Mutations in an antibody Fv against UPF0102 protein NE0719

The starting design is an antibody Fv modelled against UPF0102 protein NE0719 from Pseudomonadota, with both chains touching the target. Every structure and effect on binding described here comes from computation, not experiment.

Target sequence: MSSAGNKGSDAEQCAAAFLQQQKLTLLEKNYRCRFGEIDLIMREDDTVVFVEVRMRSSDRFGGAAASITAAKQSRLIRTARHYLAGHEGDFPCRFDAVLISGNRENEIEWIRNAFDES

Starting design: VH: EVQLVESGGGLVQPGRSLRLSCAASGFTLSKYKMHWVRQAPGKGLEWVSGIRAKNDLAGYADSVKGRFIISRDNAKNSLHLQMNSLRVEDTALYYCAKQWSEKDSDRSYGTEGVFDVWGQGTTVTVSS VL: QSVLTQPPSVSGAPGQRVTISCTGSSSNSELEAGVHWYQQLPGTAPKLLIYDYTKRPSGVPDRFSGSKSGTSASLAITGLQAEDEADYYCQSIDLKRRRIVFGGGTRLTVL

This is the structural model for those sequences.
Amino acid sequence: MSSAGNKGSDAEQCAAAFLQQQKLTLLEKNYRCRFGEIDLIMREDDTVVFVEVRMRSSDRFGGAAASITAAKQSRLIRTARHYLAGHEGDFPCRFDAVLISGNRENEIEWIRNAFDES
Amino acid sequence: EVQLVESGGGLVQPGRSLRLSCAASGFTLSKYKMHWVRQAPGKGLEWVSGIRAKNDLAGYADSVKGRFIISRDNAKNSLHLQMNSLRVEDTALYYCAKQWSEKDSDRSYGTEGVFDVWGQGTTVTVSS
Amino acid sequence: QSVLTQPPSVSGAPGQRVTISCTGSSSNSELEAGVHWYQQLPGTAPKLLIYDYTKRPSGVPDRFSGSKSGTSASLAITGLQAEDEADYYCQSIDLKRRRIVFGGGTRLTVL
């Protein structure tokens, strides 16, 4: 349900602040429905941006930063569609990721279009 | 008592505009997702438009997109529907509907898109 | 065309049980987000009867019940009474189209 402990919550708050500095507007945090959960929902111009926040545990697993499993992608897409239904059904949207190294200076990697809605 | 009262309906010619209002009492309208649902004479229910509580993002049925504008007036605790370029097929009874609160119990996942309070409707007739 | 398919009419005698089906148009994508039921008595606004497939809001008699079975959802009314004569609508979220959708409605006649 909720993230375990303060590190997950701190990471999400840090990611939100970073994206707001990049001129995105925060619409909602921790949106939940029966299909899953989305960490951050932001707006950039006319686009709704669904953001997965991840804590970086090791850089040795290359690619992992951009690799969200197909199962997770499916859950994120369905959760996003649920969010948009009835109010924002025609808004363009995209799925980003924000990677945070939680133990030093908020090193933040922002990956735009981490995966496509299929 | 929680109540929604629609007004502003009437008889108009095709191509004209009309503005519907929905006055809310017994709750703060801006805290809830709100919707317009219409029903043509002798026909079923059709969702028209919705607006979110937190950020005023709005959605529209394909049949009205680009012609209708949903909005909220927090000072008057009211919902509105500006209907432009009206067509004969827009003739209907228009209901204001409140979406069930997302601040329900831990078991509230099932209330998204659920309309728990409806007004009695206001009639719009588009005829030449 | 309605995305959710309901029979146009059903009928029953007082005391009997009737069911009303609500079926999506494809692999149940229209039924995944919950199916809700409304009663519309003649000349009145719709009233919520059942939400999230099976749940009854406060004040709705337990002779109204809902269920989901694979490709459809159903509303059942037992102990049918004359005042149950009304139109009944199912409603859901169409995730594919990102729209709120209603079924076409079912007229219940009490014989």
């Amino acid at each position: 349900m909720s993230s375990a402990g303060n590190k997950g919550s701190d990471a999400e708050q840090c990611a939100a602040a970073f994206l707001q500095q990049q001129k995105l507007t925060l619409l909602e945090k921790n949106y939940r429905c029966r299909f899953g959960e989305i960490d951050l929902i932001m707006r950039e111009d006319d686009t709704v941006v669904f953001v997965e926040v991840r804590m970086r545990s090791s850089d040795r697993f290359g690619g992992a930063a951009a690799s969200i499993t197909a199962a997770k992608q499916s859950r994120l897409i369905r959760t996003a569609r649920h969010y948009l239904a009835g109010h924002e059904g025609d808004f363009p949207c995209r799925f980003d990721a924000v990677l945070i190294s939680g133990n030093r200076e908020n090193e933040i990697e922002w990956i735009r279009n981490a995966f496509d809605e299929s | 008592e929680v109540q929604l009262v629609e007004s502003g309906g009437g008889l108009v010619q095709p191509g004209r505009s009309l503005r519907l209002s929905c006055a809310a009492s017994g709750f703060t309208l801006s805290k809830y997702k709100m919707h317009w649902v219409r029903q043509a004479p002798g026909k079923g229910l059709e969702w028209v438009s919705g607006i979110r509580a937190k950020n005023d993002l709005a959605g529209y049925a394909d049949s009205v997109k680009g012609r209708f504008i949903i909005s909220r007036d927090n000072a008057k605790n009211s919902l509105h529907l500006q209907m432009n370029s009206l067509r004969v097929e827009d003739t209907a009874l228009y209901y204001c509907a409140k979406q069930w609160s997302e601040k329900d119990s831990d078991r509230s996942y099932g209330t998204e898109g659920v309309f728990d309070v409806w007004g009695q409707g206001t009639t719009v007739t588009v005829s030449s | 065309q309605s995305v959710l398919t309901q029979p146009p009419s059903v009928s029953g005698a007082p005391g009997q049980r009737v069911t009303i089906s609500c079926t999506g148009s494809s692999s149940n994508s229209e039924l995944e987000a919950g199916v809700h039921w409304y009663q519309q008595l003649p000349g009145t606004a719709p009233k919520l009867l059942i939400y999230d497939y099976t749940k009854r809001p406060s004040g709705v008699p337990d002779r109204f019940s809902g269920s989901k079975s694979g490709t459809s959802a159903s509303l059942a009314i037992t102990g049918l009474q004359a005042e149950d004569e009304a139109d009944y609508y199912c409603q859901s979220i169409d995730l594919k189209r990102r729209r709120i959708v209603f079924g076409g409605g079912t007229r219940l006649t009490v014989l």

Numbering is sequential along each chain, not by an antibody scheme. Heavy-chain CDR-H2 lies against target L27, E28, Y83 and the loop around H87, while CDR-H3 reaches target R32 to R34 and H82. Light-chain CDR-L3 sits on the target's R81–H82 helix and the loop that follows. Light-chain E32 and D52 form salt bridges with target R78 and R34, respectively. Each mutant is compared with its parent, the best design so far.

1. Heavy-chain H35 rests on target H87, while heavy-chain R52 pairs with target E28 and E88 and touches Y83 and H87. Does a mutant with H to Y at position 35 and R to Y at position 52 gain or lose affinity? Neither; predicted affinity is about the same, and the parent stays. Y35 makes no lasting contact, while Y52 hydrogen-bonds to target H87 and the backbone of Y83 and A85, perhaps offsetting the lost salt bridges.

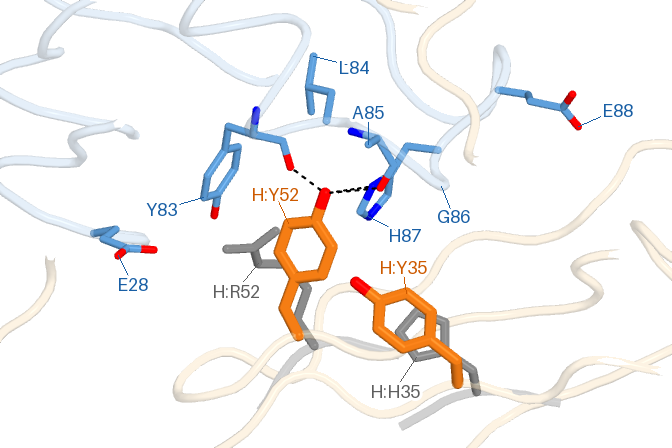
Heavy-chain R to Y at 52 and H to Y at 35, with old side chains gray, new ones orange, and target E28 and Y83 through E88 blue. The close-ups each come from a single predicted structure, whose polar contacts are dashed; only those that persist from model to model count as bonds in the text.

2. Heavy-chain N55 touches target L27 and hydrogen-bonds to Y83; light-chain L95 nestles against target F35, R81 and H82. Are N to D at position 55 and L to D at position 95 a help, a hindrance, or neither? A large hindrance to predicted binding. D55 loses the hydrogen bond, and D95 keeps only target R81. Placing a charge in the leucine's partly aromatic niche is probably costly, though either mutation could contribute.

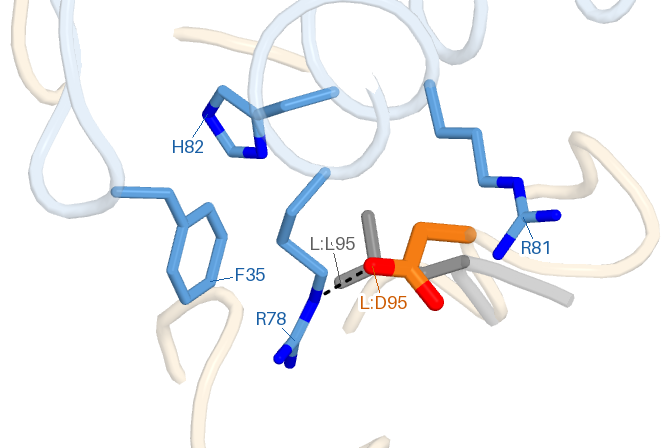
Light-chain L to D at 95, with target F35, R78, R81 and H82.

3. Heavy-chain Y109 lies along target R32, C33 and R34. Is it true that Y to F at position 109 leaves binding unaffected? Yes, essentially, in the prediction. F109 covers the same residues, suggesting that the ring does the work and the hydroxyl is dispensable.

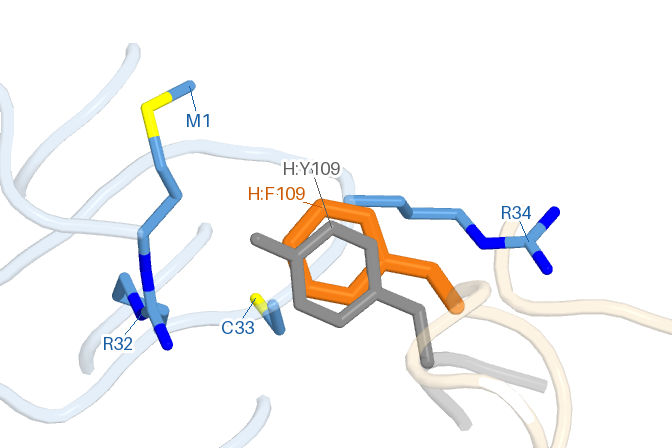
Heavy-chain Y to F at 109, with target R32, C33 and R34.

4. Light-chain G34 grazes target R34, and light-chain L95 contacts target F35, R81 and H82. Are G to L at position 34 and L to M at position 95 an improvement or a regression? A predicted regression. L34 presses on target R34, whose salt bridge with light-chain D52 disappears, and M95 retains only target H82. Crowding at one site and a poorer fit at the other are both plausible.

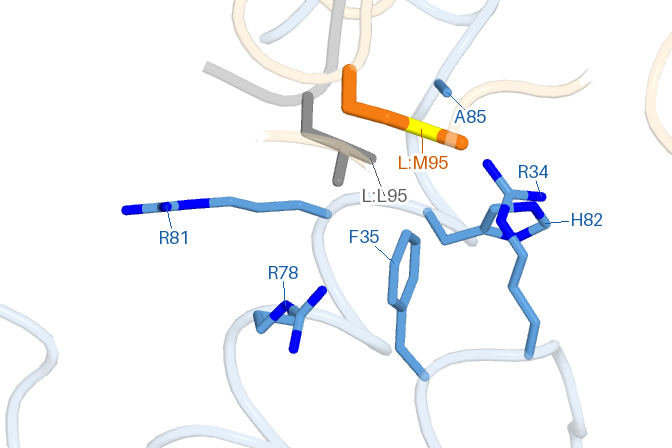
Light-chain L to M at 95, with target F35, R81 and H82.

5. Heavy-chain N55 contacts target L27 and Y83, whereas light-chain R97 has no stable target partner. Is binding worse or better with N to T at position 55 and R to L at position 97? Neither; computed binding is about unchanged. T55 only brushes target L27 and L97 stays unengaged, so the hydrogen bond to target Y83 seems expendable.

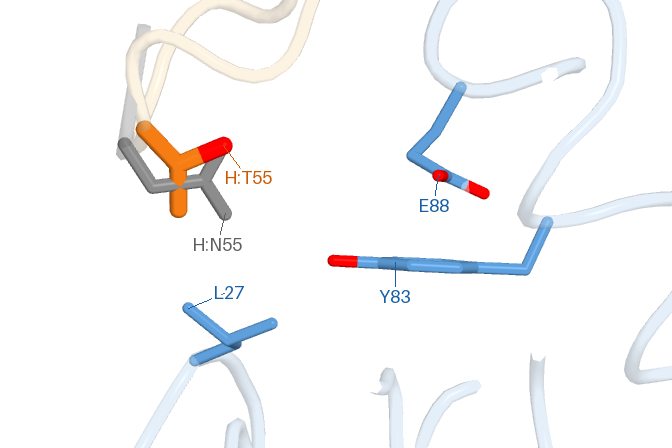
Heavy-chain N to T at 55, with target L27, Y83 and E88.

6. Light-chain L95 sits against target F35, R81 and H82, and light-chain I100 against target G86. How do L to F at position 95 and I to V at position 100 change binding? They sharply erode predicted binding. F95 touches target R81 and A85 but gives up F35 and H82, while V100 scarcely reaches G86. The rigid ring may fit poorly, and the shorter valine may add to the loss.

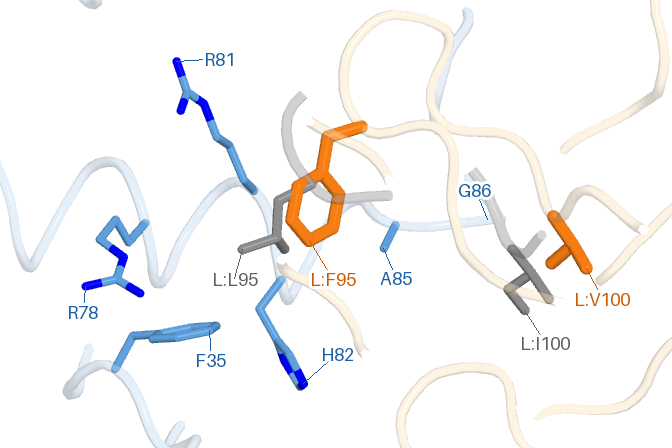
Light-chain L to F at 95 and I to V at 100, with target F35, R81, H82, A85 and G86.

7. Light-chain I93 lightly touches target H82 and A85. Does the mutant with I to N at position 93 gain or lose affinity? It loses predicted affinity. N93 actually settles against target A85, so contacts alone do not explain the drop. A polar amide may be ill suited to a sheltered spot.

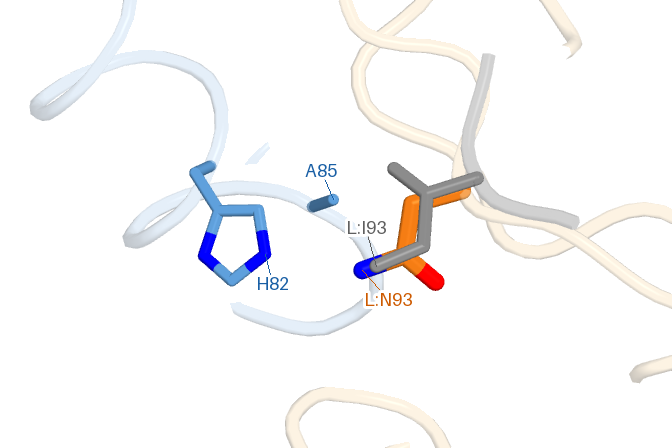
Light-chain I to N at 93, with target H82 and A85.

8. Heavy-chain N55 meets target L27 and Y83, while heavy-chain K103 makes no lasting target contact. What is your verdict on N to T at position 55 with K to E at position 103: help, hindrance, or neither? Neither, really, for modelled binding. T55 skims target L27 and E88, and E103 remains unengaged, which probably explains why the charge reversal is tolerated.

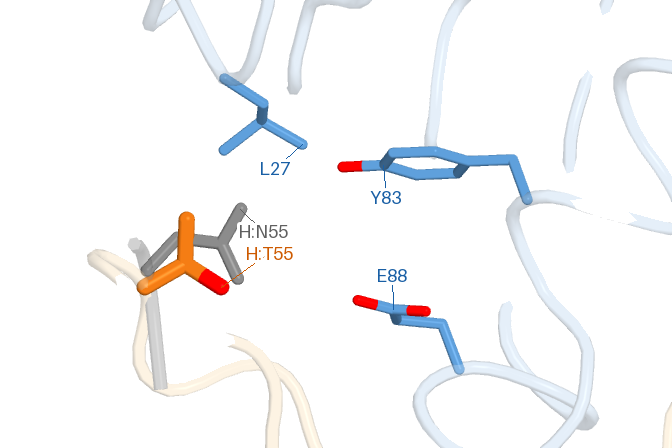
Heavy-chain N to T at 55, with target L27, Y83 and E88.

9. Neither heavy-chain K31 nor light-chain T54 consistently touches the target. Is it true that K to D at position 31 and T to S at position 54 leave binding unaffected? No, predicted binding rises, and this mutant becomes the parent. Neither new residue engages the target. Elsewhere, light-chain I93 closes on target A85, and target H87 trades contact with heavy-chain K33 and H35 for heavy-chain L57. The effect looks indirect and cannot be assigned to either mutation.

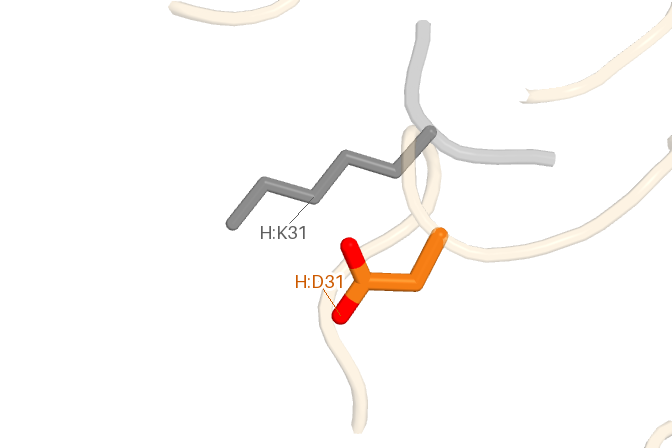
Heavy-chain K to D at 31, with no target residue close enough to draw.

10. In this parent, heavy-chain R52 pairs with target E28 and hydrogen-bonds to the Y83 backbone; light-chain I93 rests on target H82 and A85. Are R to E at position 52 and I to L at position 93 an improvement or a regression? A regression in computed binding. L93 keeps its partners, but E52 touches only target H87. Reversing the charge near acidic target E28 is the likelier cause.

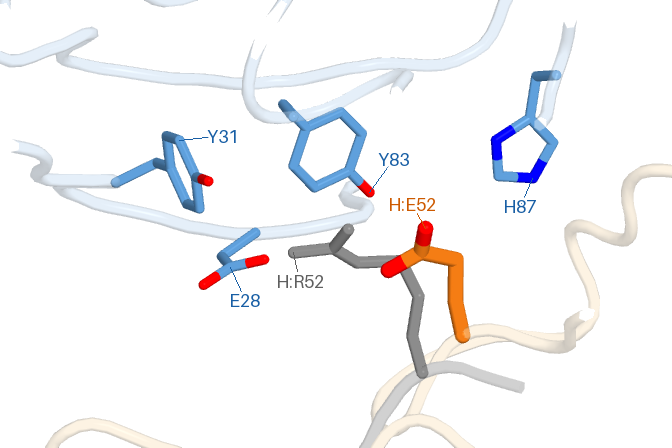
Heavy-chain R to E at 52, with target E28, Y31, Y83 and H87.

11. Heavy-chain E112 leans on target H82. Is binding worse or better with E to D at position 112? Better, by prediction, and this mutant becomes the parent. D112 touches the same histidine, so the contacts offer no explanation. The shorter side chain may hold the same charge in place with less flexibility to lose.

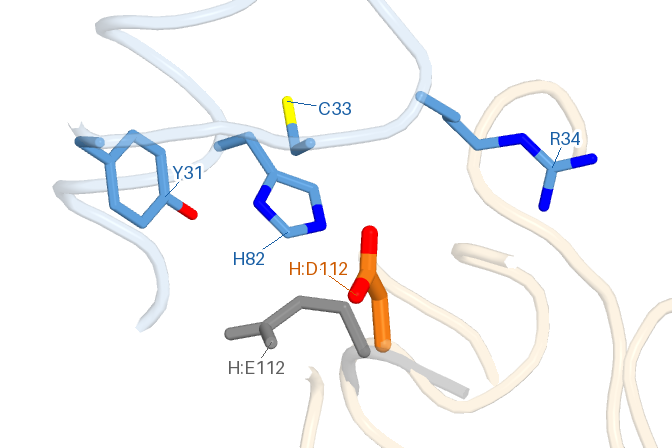
Heavy-chain E to D at 112, with target Y31, C33, R34 and H82.

12. Heavy-chain F115 has no persistent target contact. How does F to M at position 115 change binding? It greatly weakens predicted binding. M115 does not engage the target either, but heavy-chain A58, Y60 and K65 lose hydrogen bonds to the target's G86–E88 loop. This phenylalanine, at the base of CDR-H3, probably supports the packing between the two chains.

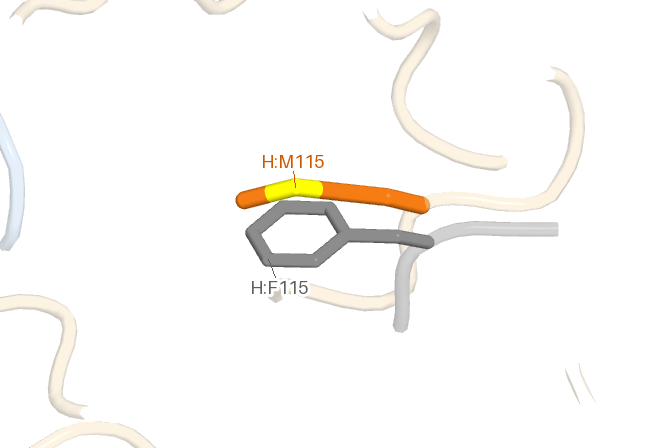
Heavy-chain F to M at 115, with no target residue close enough to draw.

13. Heavy-chain S108 has no regular partner on the target. Does the mutant with S to T at position 108 gain or lose affinity? Neither; expected affinity holds level. T108 also finds no partner, so its extra methyl group probably has little to disturb.

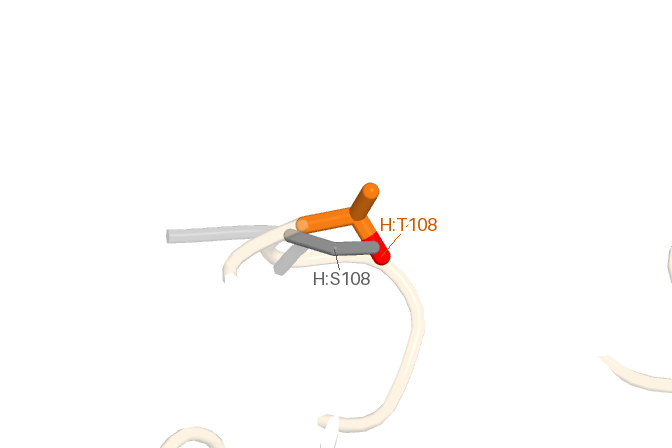
Heavy-chain S to T at 108, with no target residue close enough to draw.

14. Heavy-chain L57 lies against target H87 and F91, while heavy-chain G113 makes no stable contact. Do L to F at position 57 and G to H at position 113 help or hinder? Neither, really; predicted binding matches the parent's. F57 spreads over target L27, R43, E88 and F91, and H113 hydrogen-bonds to the target backbone at H82 and A85. However, heavy-chain R52 loses its salt bridge and heavy-chain N55 its hydrogen bonds, so gains and losses may cancel.

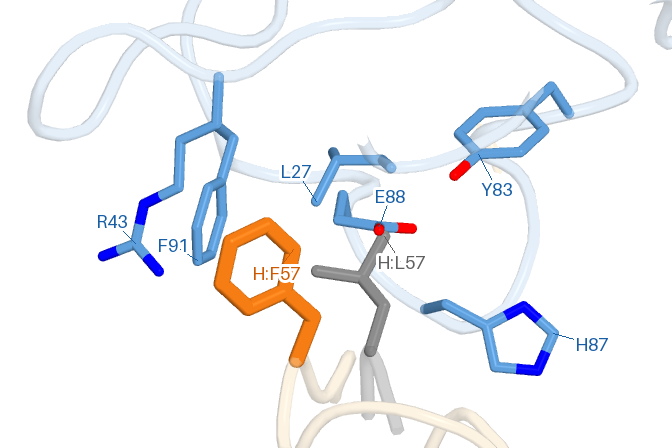
Heavy-chain L to F at 57, with target L27, R43, H87, E88 and F91.

15. Heavy-chain Y109 covers target R32, C33 and R34, and light-chain Y53 grazes target R34. Is it true that Y to R at both positions, 109 and 53, leaves binding unaffected? No, predicted binding drops steeply. R109 loses its hold on the target, and R53 puts a positive charge beside target R34. Lost ring packing and repulsion from this basic patch probably combine.

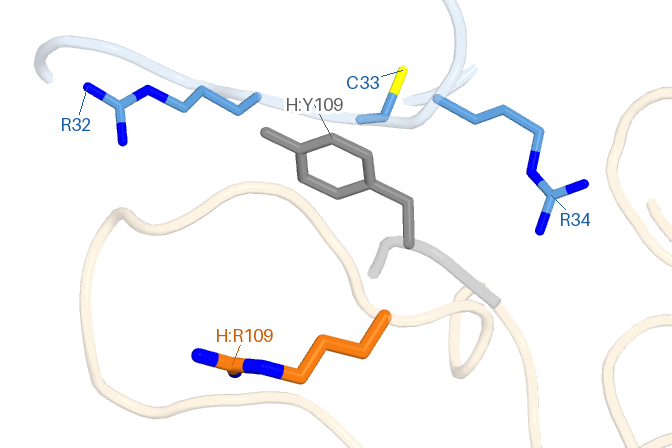
Heavy-chain Y to R at 109, with target R32, C33 and R34.

16. Heavy-chain L57 contacts target H87 and F91, and light-chain Y53 just reaches target R34. Are L to F at position 57 and Y to N at position 53 an improvement or a regression? A predicted regression. F57 touches target L27, R43, V48, E88 and F91, N53 still grazes target R34, and heavy-chain N55 loses its bond to target Y83. Since mutant 14 tolerates F57, losing the tyrosine may be responsible, although heavy-chain H113 could mask a cost there.

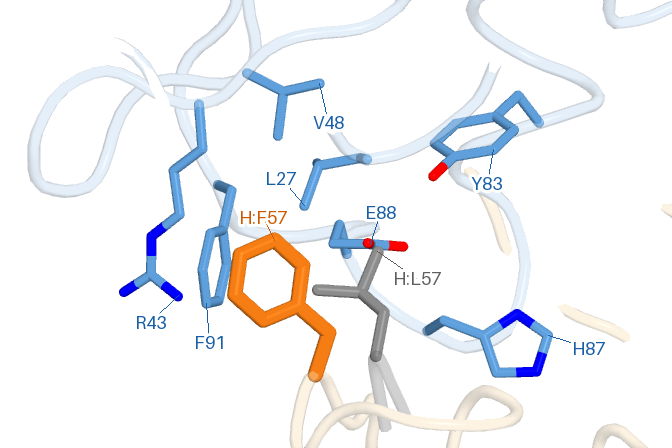
Heavy-chain L to F at 57, with target L27, R43, V48, E88 and F91.

The best design overall is mutant 11, carrying heavy-chain K to D at position 31 and E to D at position 112, plus light-chain T to S at position 54. It is predicted to bind better than the starting design, and its interface is modelled with moderate confidence.

Final design: VH: EVQLVESGGGLVQPGRSLRLSCAASGFTLSDYKMHWVRQAPGKGLEWVSGIRAKNDLAGYADSVKGRFIISRDNAKNSLHLQMNSLRVEDTALYYCAKQWSEKDSDRSYGTDGVFDVWGQGTTVTVSS VL: QSVLTQPPSVSGAPGQRVTISCTGSSSNSELEAGVHWYQQLPGTAPKLLIYDYSKRPSGVPDRFSGSKSGTSASLAITGLQAEDEADYYCQSIDLKRRRIVFGGGTRLTVL

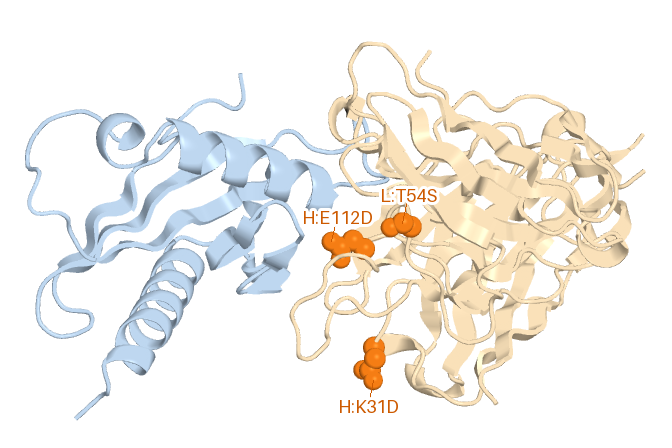
The final complex, with the target pale blue, the binder pale orange and side chains that differ from the start as orange spheres.

At the target's basic R32–R34 patch, the predictions favor an aromatic ring, Y or F, at heavy-chain 109, with light-chain D52 as an acidic partner. Against target F35 and the helix, they favor leucine at light-chain 95, an aliphatic residue at light-chain 93, and aspartate over glutamate at heavy-chain 112. Heavy-chain R52 and K54 complement target E28, though tyrosine at 52 is tolerated in one pairing. Light-chain R98, never varied, holds the target's loop backbone and E117. Heavy-chain 55 accepts threonine.

Away from direct contact, the predictions favor keeping heavy-chain F115 and pairing heavy-chain D31 with light-chain S54. They argue against asparagine at light-chain 93 and, on evidence from double mutants only, against arginines facing the basic patch, an acid at heavy-chain 52, and the replacements tried for light-chain L95 and Y53.